User: The target is ribosome-binding factor A from Gammaproteobacteria.

Target sequence: MGNDFSINSRVESKIHRIISETIIHDIKDPRLRNVSINEVKLSSDLGHAKIYCSSLNSSLGTSTELINLISKASGIFKKNIGKRVSLKKIPQLKFIFDEHEQYANQLTVLIDSAIENDSKK

Starting minibinder: SMTREERRLEAEELARDRAESLVLIRQMEAAIADPNLSPRNRRAVEVLLPEVKKLLKKPDLDAGLKIRWIKKAFLQVISQ

Expert: All structures and effects discussed here are computed predictions, not measurements, and real binding may differ.

User: What's the verdict on Leu65Arg? This leucine, in the binder's third helix, rests against the target's Tyr52 and Asp98.

Expert: Favourable: predicted binding improves, and this design becomes the reference for the next comparison. Arg65 lies against the target's Tyr52 and His100. With the target's acidic Asp98 nearby, a positive side chain probably suits this spot better than a hydrocarbon.

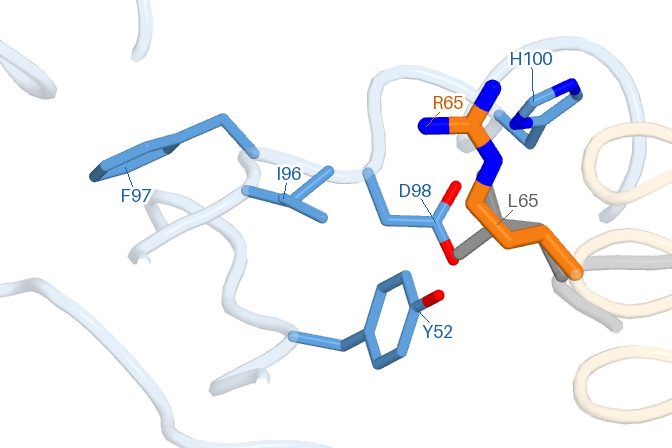
Leu65Arg, with the old side chain in gray, the new one in orange, and target residues including Tyr52, Asp98 and His100 in blue. Here and below, any dashes link polar atoms that lie close in one sampled model; the text goes by what most predictions agree on, which may be fewer bonds.

User: Is Asp62Ser/Lys66Glu worth synthesizing, judging by predicted binding? In the third helix, Asp62 hydrogen-bonds to the target's His100, and Lys66 touches its His100 and Tyr103.

Expert: Yes, likely worth it: modelled binding is stronger, so both mutations join the reference. Ser62 keeps the hydrogen bond and Glu66 has the same neighbours as the lysine. These contacts don't explain the gain, and neither mutation can be credited alone.

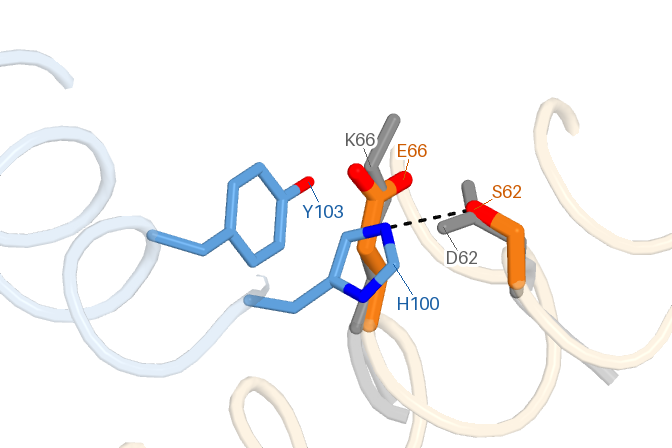
Asp62Ser/Lys66Glu beside the target's His100 and Tyr103.

User: What would you expect Val47Asn to do to binding, if anything? Val47, in the second helix, sits against the target's Leu110 and Ile111.

Expert: I'd expect it to weaken binding greatly, so the reference stands. Asn47 reaches Leu110 but not Ile111, and the binder's Arg43 leaves the target's Ile115. A polar amide is likely a poor match for this hydrophobic face of the target's helix.

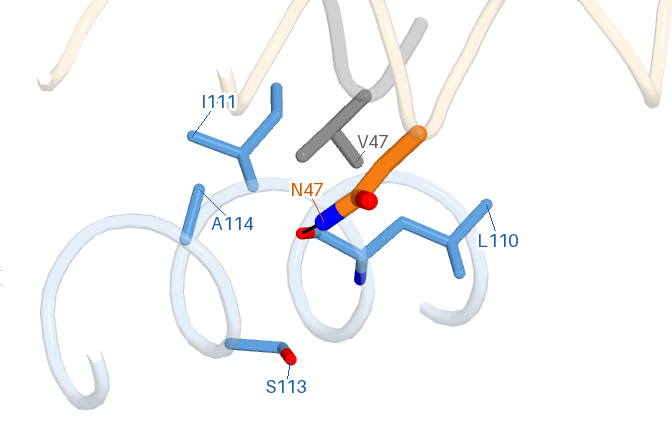
Val47Asn with the target's Leu110, Ile111, Ser113 and Ala114.

User: Would Leu55Ile outcompete the reference for the target? Leu55, in the second helix, only grazes the target's Tyr103.

Expert: No, it is predicted to lose, and Leu55 stays. Isoleucine makes equally slight contact with Tyr103, while the binder's Arg16 leaves the target's Phe5. The local contacts offer no clear cause, though a side chain branched near the backbone may fit the helix less well.

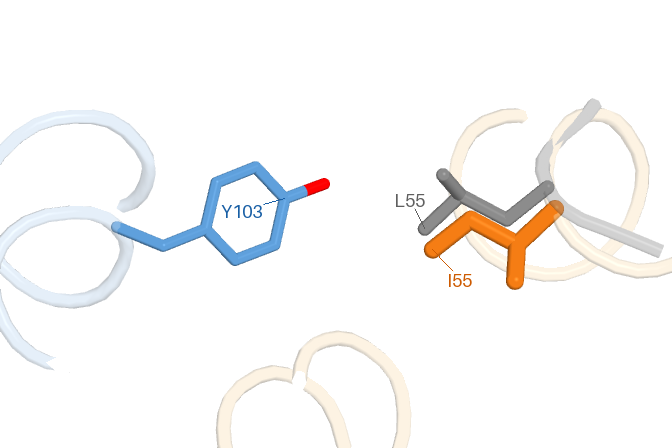
Leu55Ile near the target's Tyr103.

User: What's the verdict on Arg65Phe? In the current reference, Arg65 touches the target's Tyr52 and His100 and forms salt bridges with its Glu39 and Asp98.

Expert: Unfavourable, with weaker predicted binding, so arginine remains. The ring spreads over the target's Tyr52, Ile96, Phe97, Asp98 and His100, but cannot form salt bridges. This suggests that charge pairing matters more here than added nonpolar contact.

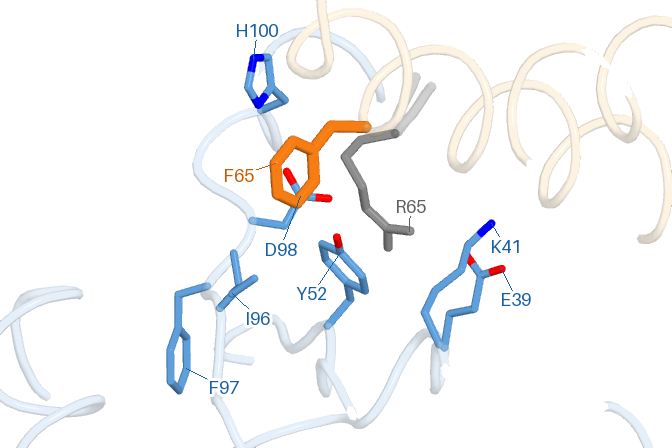
Arg65Phe among target residues including Glu39, Tyr52, Asp98 and His100.

User: Do the predictions make Ala19Arg/Asn36Gly/Trp69Tyr worth synthesizing? Ala19, in the first helix, brushes the target's Phe5, and Asn36 sits in a loop without a lasting target contact. Trp69, in the third helix, meets the target's Asn38, His100, Glu101 and Ala104.

Expert: Yes, it is expected to bind better, and all three mutations enter the reference. Tyr69 hydrogen-bonds to the target's Asp98 while retaining His100, Glu101 and Ala104. Arg19 settles against Phe5, and Gly36 still has no regular partner. The hydrogen bond and fuller Phe5 contact may both help, but their contributions can't be separated.

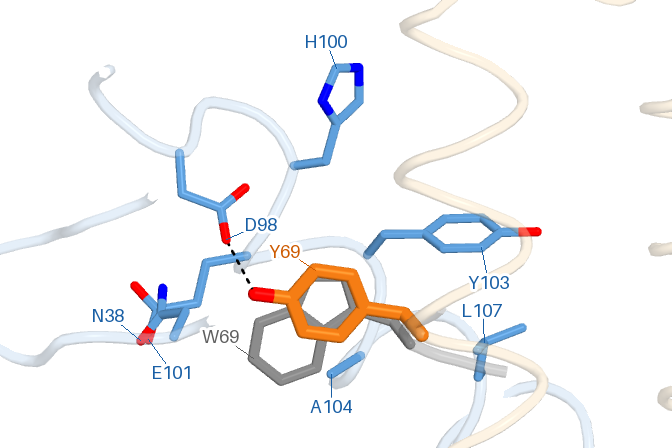
Trp69Tyr with target residues including Asp98, His100, Glu101 and Ala104.

User: Would Glu5Asp/Asp17Glu/Arg65Pro outcompete the reference? In the first helix, Glu5 skims the target's His48 and Asp17 pairs with its Lys41. Arg65 bridges the target's Glu39 and Asp98.

Expert: No, it is predicted to lose by a wide margin and is set aside. Asp5 has no stable contact, Glu17 hardly reaches Lys41, and Pro65 touches only Asp98. Proline removes the arginine's salt bridges and can strain a helix, making it a plausible cause, though the other mutations may contribute.

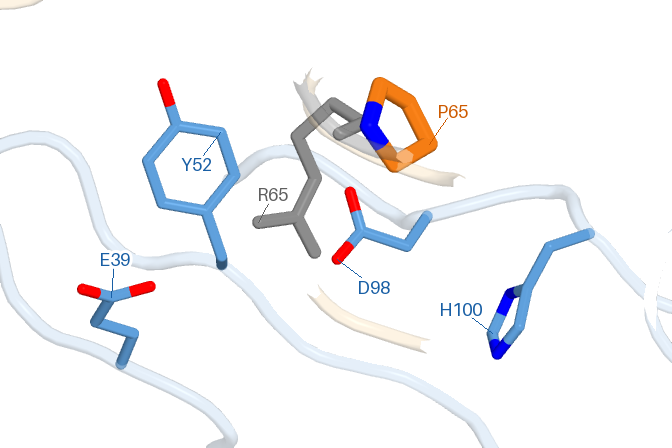
Arg65Pro with the target's Glu39, Tyr52, Asp98 and His100.

User: What would you expect from Arg43Met/Tyr69Ala? Arg43, in the second helix, touches the target's Ile115 and pairs with its Asp118. Tyr69 hydrogen-bonds to the target's Asp98 and lies against its His100, Glu101 and Ala104.

Expert: Much weaker binding is expected, so neither is kept. Met43 touches the target's Ala114, Ile115 and Asp118 without a salt bridge, and Ala69 reaches only its Tyr103. Losing the ring, the charge pair or both probably accounts for the drop.

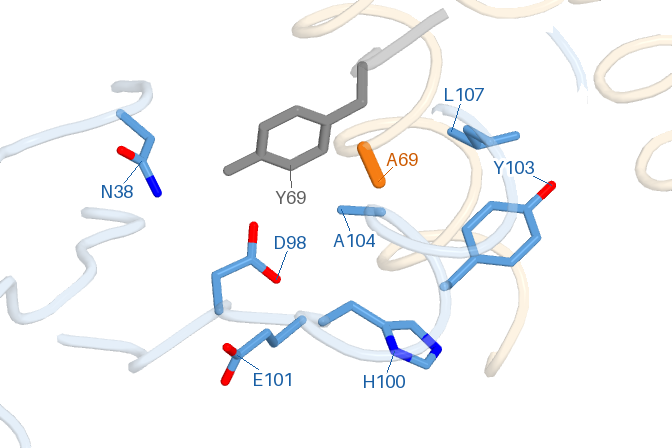
Tyr69Ala amid target residues including Asp98, His100, Tyr103 and Ala104.

User: What's the verdict on Leu48Arg? Leu48, in the second helix, nestles against the target's Leu107 and Ile111.

Expert: Strongly unfavourable in the prediction, leaving the reference unchanged. The binder can't be placed reliably, so its new contacts are unknown. Putting a charge into this hydrophobic patch is likely costly.

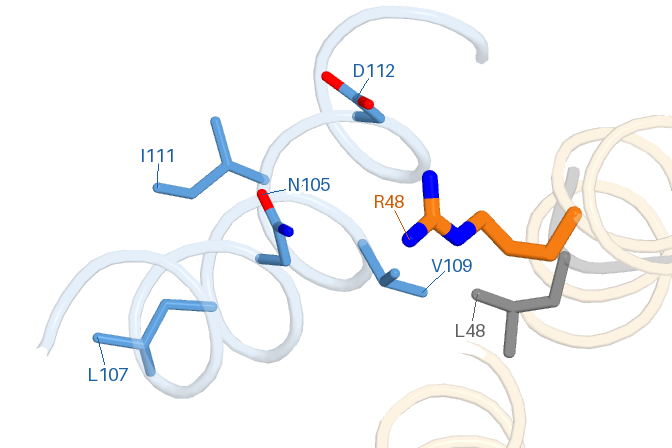
Leu48Arg with target residues including Leu107, Ile111 and Asp112.

User: Is Arg65Asn/Ala73Gly worth making? Arg65 pairs with the target's Glu39 and Asp98, while Ala73, further along the third helix, just reaches its Leu107.

Expert: No, computed binding is far worse, and the reference holds. Asn65 only brushes the target's Tyr52 and His100, and Gly73 has no consistent contact. The short, neutral asparagine gives up both salt bridges, and glycine may loosen the helix; either could contribute.

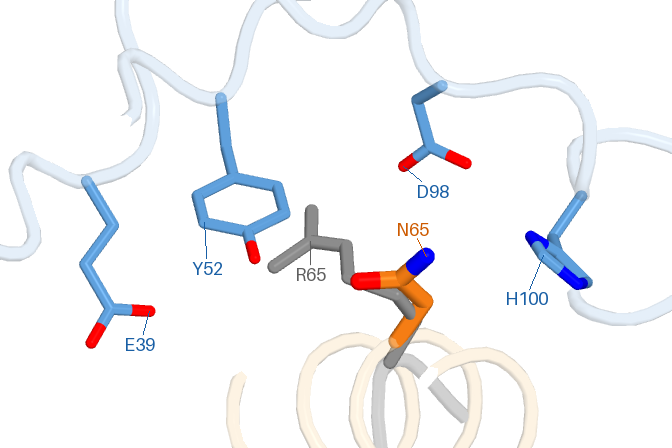
Arg65Asn with the target's Glu39, Tyr52, Asp98 and His100.

User: What would you expect Glu12His/Arg19Ala/Ile70Trp to do? The binder's Glu12, in the first helix, hydrogen-bonds to the side chain and backbone of the target's Ser44. Arg19 touches the target's Phe5, and Ile70, in the third helix, its Tyr103 and Leu107.

Expert: It is expected to bind far worse and is dropped. The modelled arrangement is too uncertain to read contacts from. Histidine may forfeit the Ser44 bonds, alanine offers Phe5 less surface, and tryptophan may crowd the target's helix, but none is isolated.

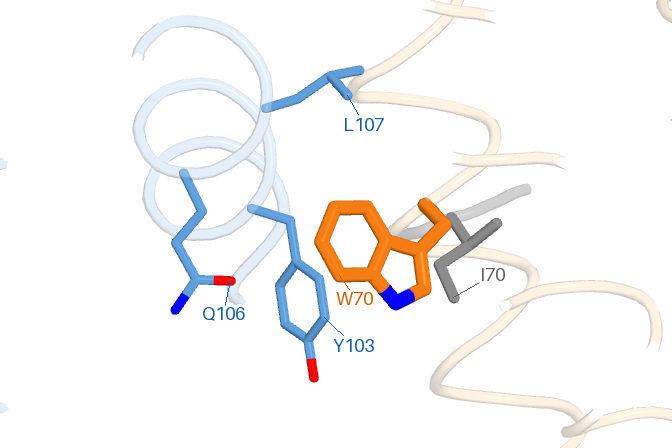
Ile70Trp with the target's Tyr103, Gln106 and Leu107.

User: Would Arg16Lys/Tyr69His outcompete the reference? Arg16, in the first helix, rests on the target's Phe5 and pairs with the target's Glu12. Tyr69 bonds to the target's Asp98 and meets its His100, Glu101 and Ala104.

Expert: No, it loses heavily in the prediction and isn't kept. Lys16 leaves both partners and sits near the target's Lys41, a like charge. His69 touches only the target's Tyr103. Both substitutions look conservative, yet the shorter side chains may be unable to reach the original partners.

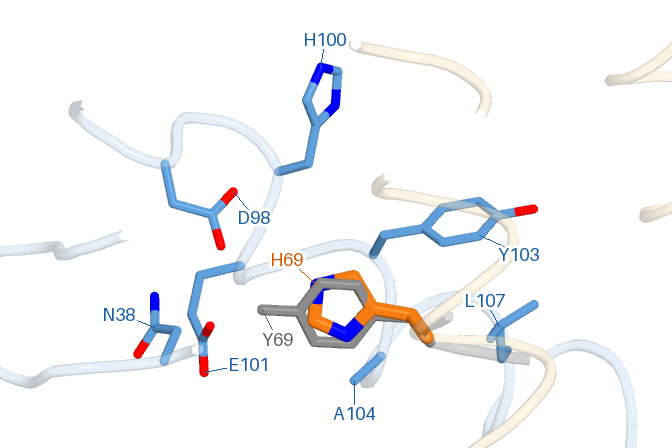
Tyr69His among target residues including Asp98, His100, Tyr103 and Ala104.

User: What's the verdict on Ala44Leu/Ser62Phe? Ala44, in the second helix, lies against the target's Ile111, and Ser62 hydrogen-bonds to its His100.

Expert: Very unfavourable for predicted binding, so both small residues stay. No dependable arrangement emerges to show new contacts. Either larger side chain might crowd the interface, and phenylalanine cannot make serine's hydrogen bond.

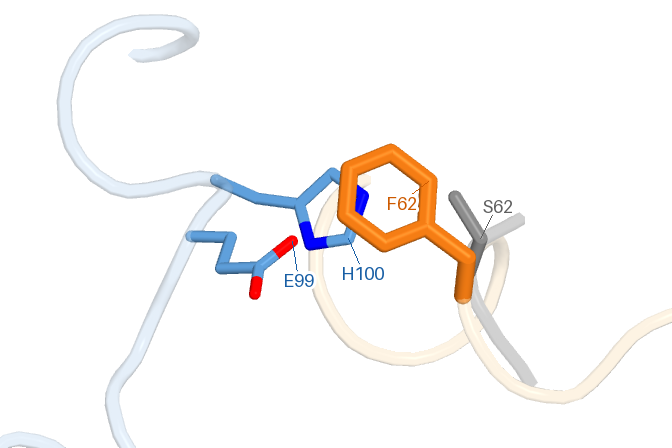
Ser62Phe laid onto the reference's pose, beside the target's Glu99 and His100.

User: Is Glu12Asp/Arg19Phe/Ile70Arg worth synthesizing? The binder's Glu12 bonds to the target's Ser44, Arg19 meets its Phe5, and Ile70 sits against its Tyr103 and Leu107.

Expert: No, modelled binding is much weaker, and the design is discarded. Asp12 preserves the Ser44 bonds and Phe19 still meets Phe5. Arg70, however, loses Tyr103, and the binder's Leu48 loses Leu107. A charge beside that hydrophobic patch is the likeliest cause, though it isn't tested alone.

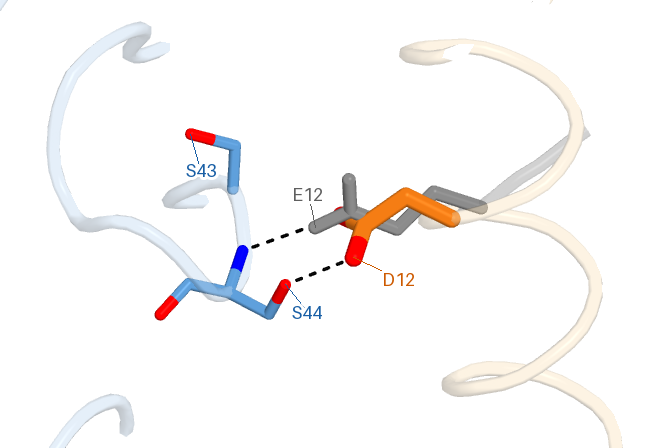
Glu12Asp beside the target's Ser43 and Ser44.

User: What effect would you expect from Arg19Phe/Leu55Arg? Arg19 lies on the target's Phe5, and Leu55 skims its Tyr103.

Expert: Probably none: predicted binding is about the same, so the reference stays. Phe19 retains Phe5, and Arg55 hydrogen-bonds to Tyr103, while the binder's Leu48 slips off the target's Leu107. Position 19 seems to accept either large side chain, although opposing effects could be cancelling.

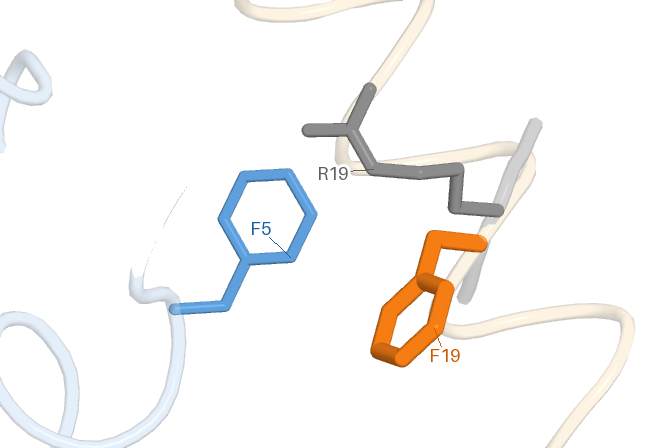
Arg19Phe against the target's Phe5.

User: Would Leu48Phe outcompete the reference? Leu48 contacts both Leu107 and Ile111 on the target.

Expert: No, it is predicted to fall far behind, and leucine is retained. Phe48 keeps only Ile111. The binder's Ala44 also loses Ile111, and its Glu51 loses the target's Leu110. The ring is hydrophobic, but its bulk probably disturbs the fit between the helices.

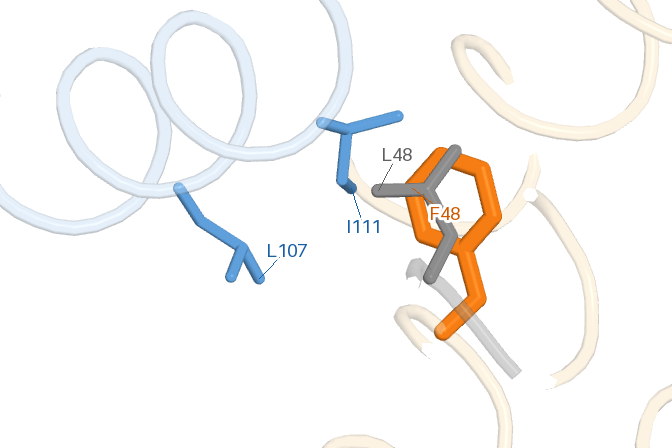
Leu48Phe with the target's Leu107 and Ile111.

User: What's the verdict on Asp17Tyr/Arg68Tyr? Asp17 pairs with the target's Lys41. Arg68, in the third helix, pairs with the target's Glu39 but also lies near that positive lysine.

Expert: Neutral. Computed binding is essentially unchanged, and neither mutation is adopted. Tyr17 rests against Lys41, while Tyr68 touches the target's Asn38 and Glu39 and hydrogen-bonds to the Asn38 backbone. The binder's Glu20 now pairs with Lys41 in place of its Glu13. The new contacts may offset the lost salt bridges.

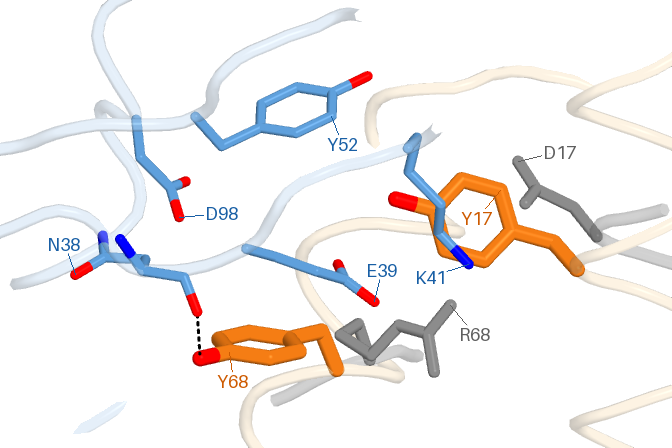
Asp17Tyr/Arg68Tyr with target residues including Asn38, Glu39 and Lys41.

User: Is Leu48Val worth making? It replaces the same leucine beside the target's Leu107 and Ile111.

Expert: No, it is expected to bind far worse, so Leu48 stays. Valine still touches both residues, so those contacts don't explain the drop. Elsewhere, the binder's Glu13, Arg16 and Glu51 lose interactions with the target's Lys41, Phe5 and Leu110, respectively. The shorter, branched side chain may shift how the binder sits.

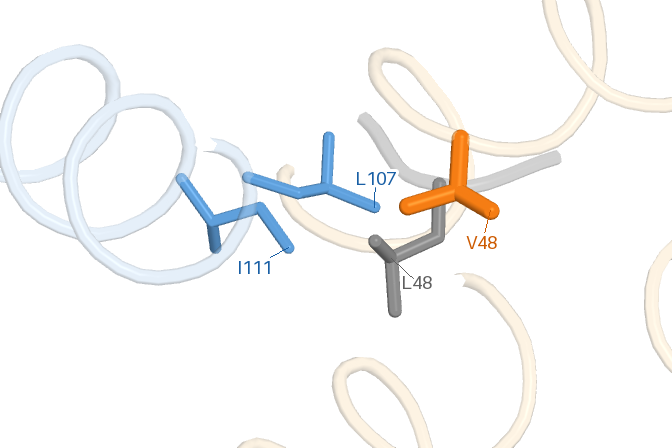
Leu48Val with the target's Leu107 and Ile111.

User: Which design comes out best overall?

Expert: The one carrying Ala19Arg/Asn36Gly/Asp62Ser/Leu65Arg/Lys66Glu/Trp69Tyr. It is predicted to bind far better than the starting design, and its interface is modelled with confidence.

Final sequence: SMTREERRLEAEELARDRRESLVLIRQMEAAIADPGLSPRNRRAVEVLLPEVKKLLKKPDLSAGREIRYIKKAFLQVISQ

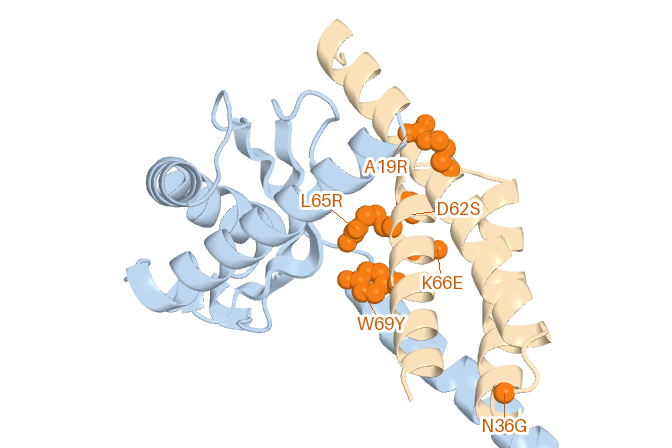
The whole final complex, with the target pale blue, the binder pale orange, and side chains that differ from the start as orange spheres.

User: So what does this target want from a binder?

Expert: The predictions favour closely fitted hydrophobic side chains along the target's helix: the binder's Ala44, Val47, Leu48 and Ile70 against the target's Tyr103, Leu107, Leu110 and Ile111. The evidence is clearest for Val47 and especially Leu48, where charged, bulkier and smaller replacements all fare much worse.

Beside that patch, they favour arginine at 65, pairing with the target's Glu39 and Asp98, and tyrosine at 69, hydrogen-bonding to Asp98, though the tyrosine's support comes only from combined mutations. The binder's Ser62 bonds to the target's His100, and Arg43 pairs with the target's Asp118. In the first helix, the best design places an acid at 12 against the target's Ser44, acids at 13 and 17 against its Lys41, and large side chains at 16 and 19 against its Phe5. Positions 17, 19 and 68 appear to tolerate aromatic replacements.

The predictions argue against polar or charged residues in the hydrophobic patch, resizing Leu48, and removing the charge at 65. Less directly, they discourage shrinking Tyr69, adding bulk at 44, 62 or 70, and putting proline or glycine into the third helix.